# Designing a minibinder for GreA

The target was the bacterial transcription elongation factor GreA.

Target sequence: MSEEKEYLSQEKFEELTKELDYLKSIRRKEIAEQLEFAKGLGDLSENAEYHEARQNQAEAEDRVSKLEQMIKNAVITEKHKGGNVGIGSTAVILIQGEKENRRYQIVGSEEANTKENKISNKSPLGEALMGKSKGESCSYETPMGVVSCKVVNVE

Starting binder sequence: SDEELVELFEELSESQGLDVDDLVALEPVMETDEFIEMPDDELVEAFARWLRRRGVRLSRRLRRRLRRALRRRKRRARRAR

All structures were computer models, and the effects on binding were predicted from them rather than measured.

## Candidate 1

The binder received glutamate in place of Asp21, serine in place of Val29, alanine in place of Met38 and phenylalanine in place of Trp50. It was predicted to bind far worse than the starting design. No reliable pose emerged, but shrinking Val29 and Met38 may have uncovered the target's hydrophobic Met144.

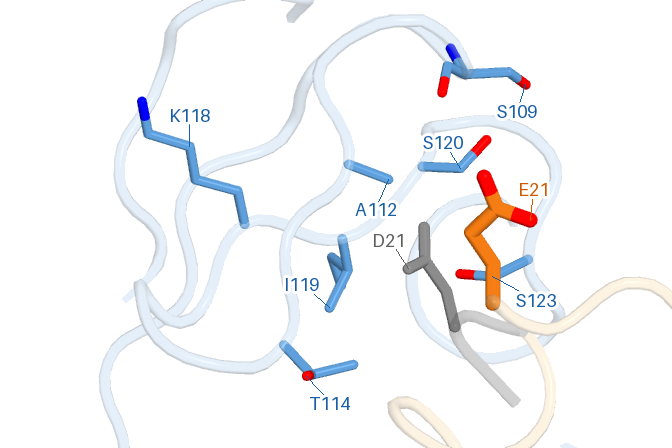
Glutamate in place of Asp21 near target Ile119 and Ser120, with the old side chain gray, the new one orange and target residues blue. Here and below, any dashes link polar atoms that lie close in one sampled model; the text counts only contacts that most of the models share.

## Candidate 2

With tryptophan in place of Val29 and isoleucine in place of Glu34, predicted binding was again far worse. Both original residues, in the binder's second helix, had touched target Met144. The bulky indole may not have fitted, though the model was too uncertain to tell.

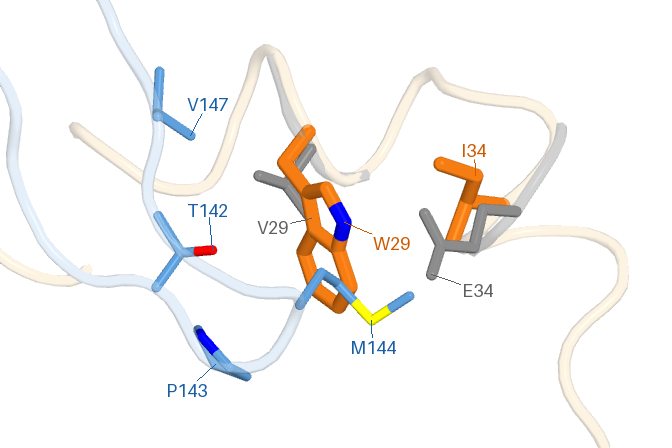
Tryptophan in place of Val29 and isoleucine in place of Glu34, overlaid on the earlier pose near target Thr142 and Met144.

## Candidate 3

Leucine in place of Val20, histidine in place of Leu26, threonine in place of Val29 and alanine in place of Glu34 also gave far worse predicted binding. The binder could not be placed confidently. Leu26 and Val29 had rested against target Thr142, Pro143 and Met144, a largely nonpolar surface that perhaps suited polar replacements poorly.

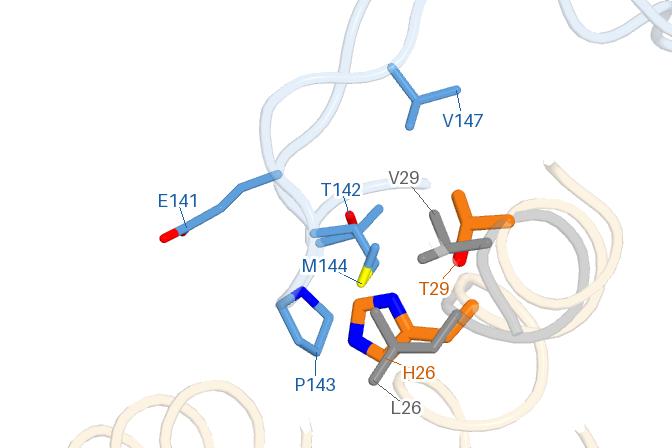
Threonine in place of Val29 and histidine in place of Leu26, near target Thr142, Pro143 and Met144.

## Candidate 4

This candidate carried proline in place of Val20, isoleucine in place of Pro28, aspartate in place of Glu34 and phenylalanine in place of Trp50. It was predicted to bind worse, so the starting design stayed. Its pose was uncertain. Because proline restricts the backbone, adding one and removing another may have reshaped the loop that met target Ile95 and Arg102.

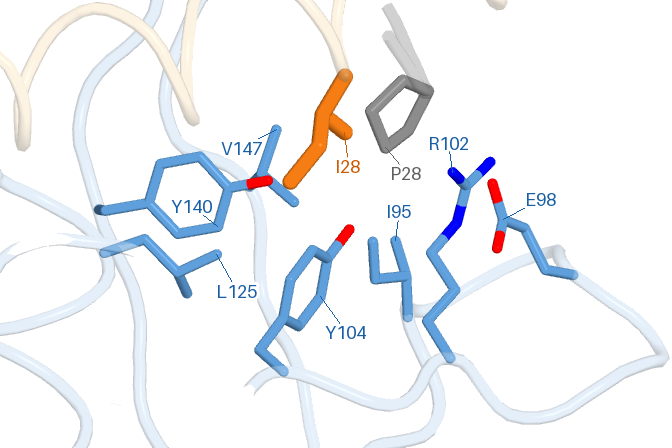
Isoleucine in place of Pro28, overlaid on the earlier pose near target Ile95 and Arg102.

## Candidate 5

Histidine in place of Asp19, aspartate in place of Val24, histidine in place of Glu31 and phenylalanine in place of Trp50 came next. The candidate was predicted to bind better and became the best design so far.

Whereas Asp19 had only grazed the target, His19 hydrogen-bonded to its Ser109 and lay against Lys122. Asp24 exchanged valine's packing for a backbone hydrogen bond to target Arg102. His31 gave up a salt bridge to that arginine but removed a negative charge near target Glu98.

In the third helix, Phe50 lost tryptophan's hydrogen bond to the target backbone but packed against Pro124, Glu141, Thr142 and Pro143. Nearby, binder Arg54 gained contacts that included a salt bridge to target Glu127. No single substitution could be credited, and Phe50 had also appeared in two poorer candidates.

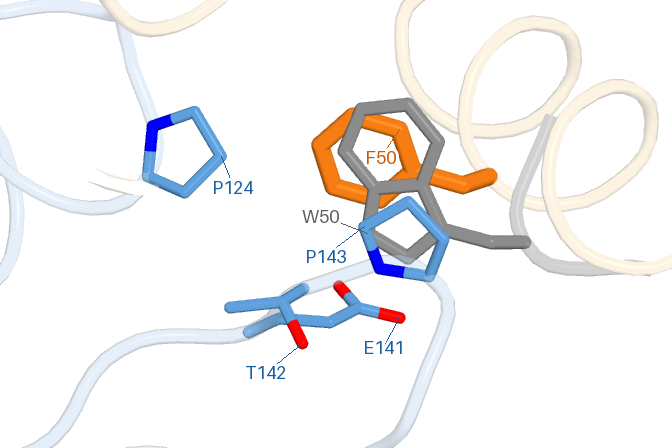
Phenylalanine in place of Trp50, near target Pro124, Glu141, Thr142 and Pro143.

## Candidate 6

Adding tyrosine in place of Leu26 and leucine in place of Glu27 produced a design predicted to bind far better. Both loop substitutions were carried forward.

Tyr26 covered target Thr142 and Pro143 as leucine had, and position 27 merely went from brushing target Arg102 to brushing Met144. Elsewhere, binder Asp22 gained a salt bridge to target Arg102 and a hydrogen bond to Tyr104, while binder Pro28 and Val29 lost some packing. Aromatic rings pack well against proline, and the loop may have settled more favorably, but neither substitution was tested alone.

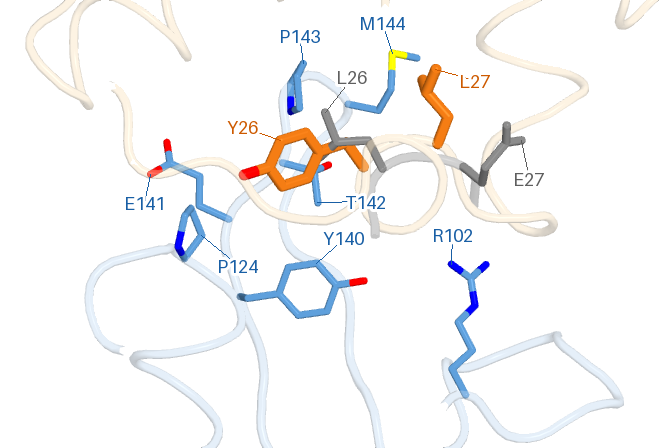
Tyrosine in place of Leu26 and leucine in place of Glu27, near target Arg102, Thr142, Pro143 and Met144.

## Candidate 7

Serine in place of Pro28 and leucine in place of Phe50 made predicted binding far worse than that of candidate 6, now the best design so far. Pro28 had touched target Val147, and Phe50 had spanned target Pro124 and Pro143. Without a dependable pose, lost loop rigidity and aromatic surface remained only plausible causes.

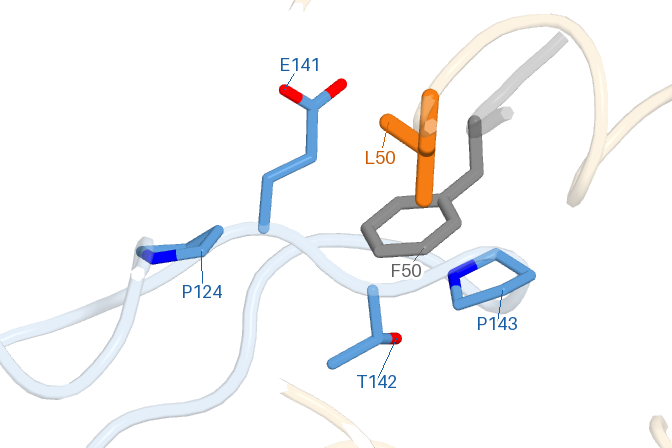
Leucine in place of Phe50, near target Pro124 and Pro143.

## Candidate 8

A binder with alanine in place of Asp22 and aspartate in place of Glu34 was predicted to bind far worse. Ala22 still touched target Tyr104 but, lacking a carboxylate, lost the hydrogen bond to it and the salt bridge to Arg102. The shorter Asp34 scarcely reached target Met144. Either loss could have mattered.

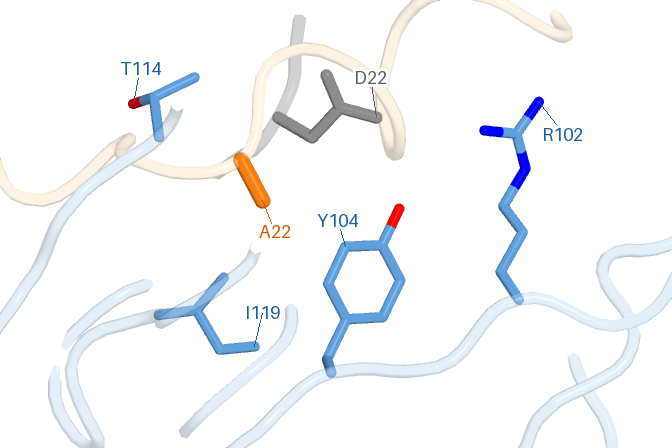
Alanine in place of Asp22, near target Arg102 and Tyr104.

## Candidate 9

Glycine in place of Leu27 and methionine in place of Phe47 led to far worse predicted binding. Modelling found no convincing arrangement. Glycine may have loosened the loop, while flexible methionine may have been a poor replacement for the ring against target Pro143.

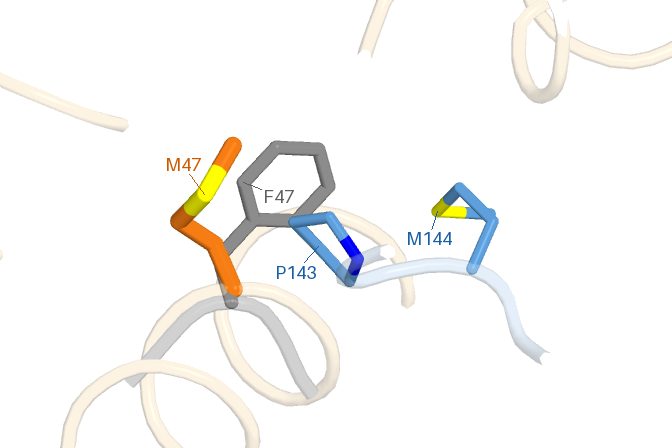
Methionine in place of Phe47, near target Pro143 and Met144.

## Candidate 10

The substitutions were alanine in place of Val20, phenylalanine in place of Asp21, aspartate in place of Glu34 and isoleucine in place of Phe35. Binding was predicted to be far worse, and the pose changed. Asp34 still met target Met144, but the other three made no stable contact. Losing Asp21's hydrogen bonds to target Ser123 and Leu125, and Phe35's packing against Met144, probably contributed.

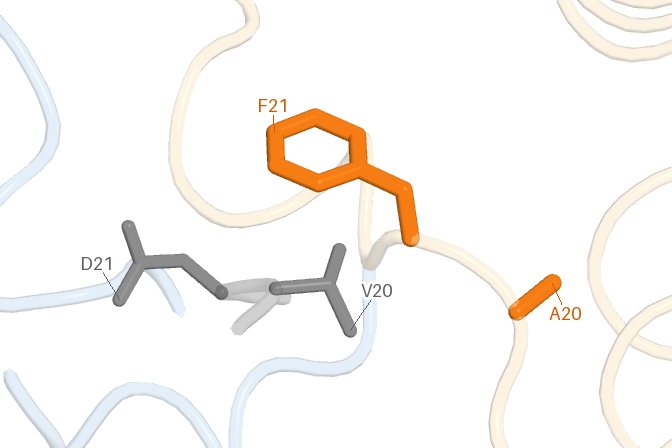
Phenylalanine in place of Asp21 and alanine in place of Val20, with the old binder overlaid on the new pose.

## Candidate 11

With valine in place of Asp22 and glutamate in place of Leu43, the binder was expected to bind far worse. Its placement was unresolved. Valine could not form a salt bridge with target Arg102, and glutamate would put a charge where leucine had touched nonpolar target Met144.

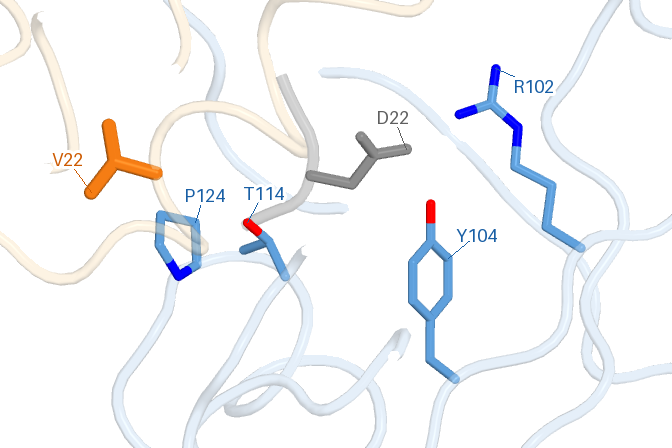
Valine in place of Asp22, overlaid on the earlier pose near target Arg102 and Tyr104.

## Candidate 12

Alanine in place of Glu34 and proline in place of Met38 yielded far worse computed binding. Both original side chains had lain against target Met144, which Ala34 hardly reached and Pro38 no longer held. Binder Val29 gained contact there, apparently too little to compensate, and Asp22 lost its salt bridge to target Arg102.

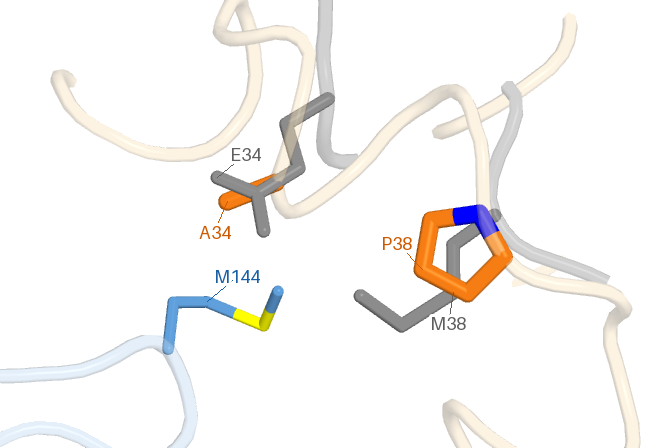
Alanine in place of Glu34 and proline in place of Met38, near target Met144.

## Candidate 13

For glutamate in place of Asp24 and glycine in place of Ala46, the prediction was far worse binding. The contacts did not explain this, since both original residues only skimmed the target and no trustworthy pose resulted. Glycine may have destabilized the binder's third helix.

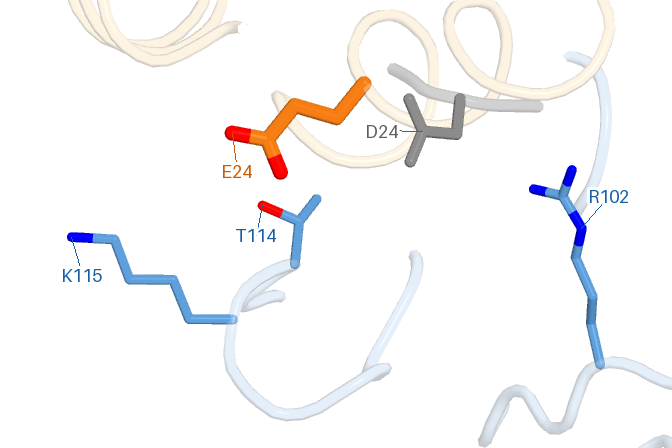
Glutamate in place of Asp24, overlaid on the earlier pose near target Arg102, Thr114 and Lys115.

## Candidate 14

Lysine in place of Glu10 and arginine in place of Glu34 gave a candidate predicted to bind far worse. Arg34 kept the packing against target Met144 and added a hydrogen bond to its backbone, but binder Asp21 lost its bonds to target Ser123 and Leu125. In the first helix, position 10 lost its faint contact with target Thr114 and Lys115, possibly through charge repulsion.

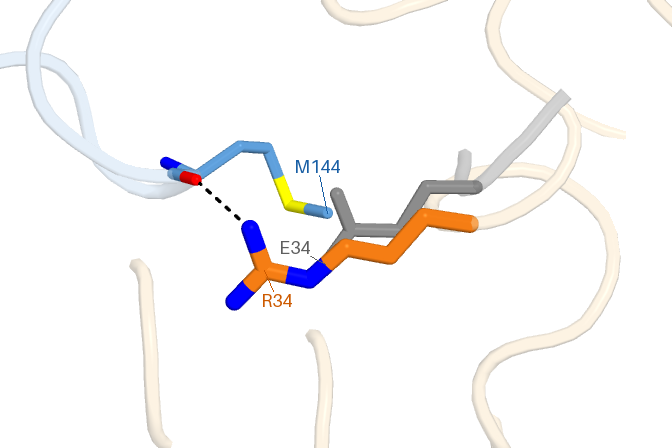
Arginine in place of Glu34, near target Met144.

## Candidate 15

This candidate had phenylalanine in place of Tyr26 and glutamine in place of Glu34. It too was predicted to bind far worse. Both positions kept their packing partners, so local contacts offered no explanation. Binder Asp21 lost its hydrogen bonds while Asp22 took up target Ser123, suggesting an unfavorable shift of the loop.

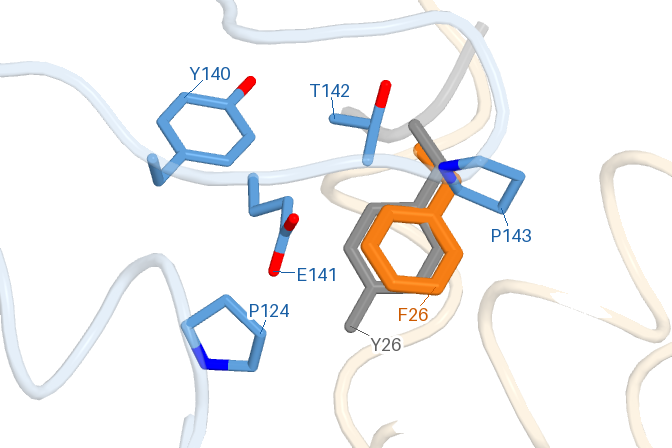
Phenylalanine in place of Tyr26, near target Thr142 and Pro143.

## Candidate 16

Glutamate in place of Asp21 and tyrosine in place of Phe35 left predicted binding far worse than that of the best design so far. Tyr35 stayed against target Met144. Glu21, one methylene longer than aspartate, traded target Ser123 and Leu125 for Ala112 and Thr114, and binder Val29 lost target Glu98. Charge alone may therefore not suffice at position 21.

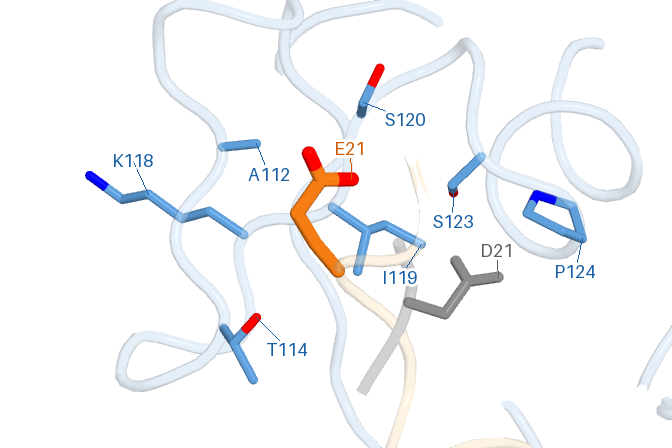
Glutamate in place of Asp21, near target Ala112, Thr114 and Ser123.

## What the predictions favor

Candidate 6 was the best overall and was predicted to bind far better than the start, with a confidently modelled interface. It carried the new residues His19, Asp24, Tyr26, Leu27, His31 and Phe50.

Final binder sequence: SDEELVELFEELSESQGLHVDDLDAYLPVMHTDEFIEMPDDELVEAFARFLRRRGVRLSRRLRRRLRRALRRRKRRARRAR

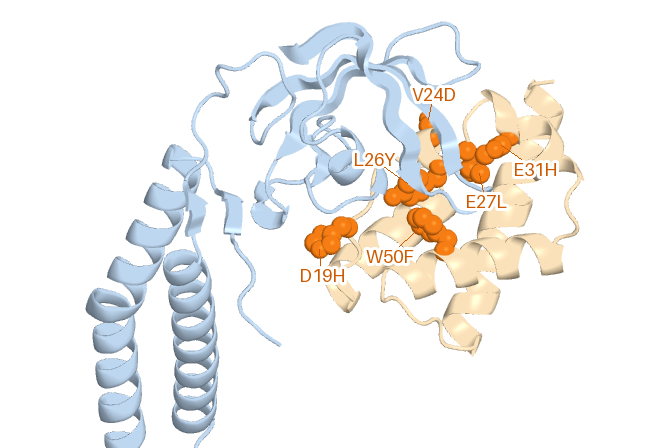
The final complex, with the target pale blue, the binder pale orange and side chains that differ from the start as orange spheres.

Because substitutions always came in groups, the preferences of single positions remain inferences. In the binder's loop, the predictions favored polar anchors: histidine at 19 for target Ser109, aspartate at 21 for target Ser123 and the Leu125 backbone, and aspartate at 22 for target Arg102 and Tyr104.

They also favored a largely hydrophobic cradle. The binder's aromatic Tyr26, Phe47 and Phe50 surrounded target Pro143, while its Phe35, Met38 and Leu43, together with His31 and Glu34, enclosed target Met144. Alongside, binder Arg53 and Arg54 paired with target Glu141 and Glu127.

The predictions argued against lengthening Asp21, removing the carboxylate at 21 or 22, shrinking or charging the cradle's hydrophobic residues, and introducing glycine at 27 or 46. They also favored keeping Glu34, since every candidate that replaced it was predicted to bind worse.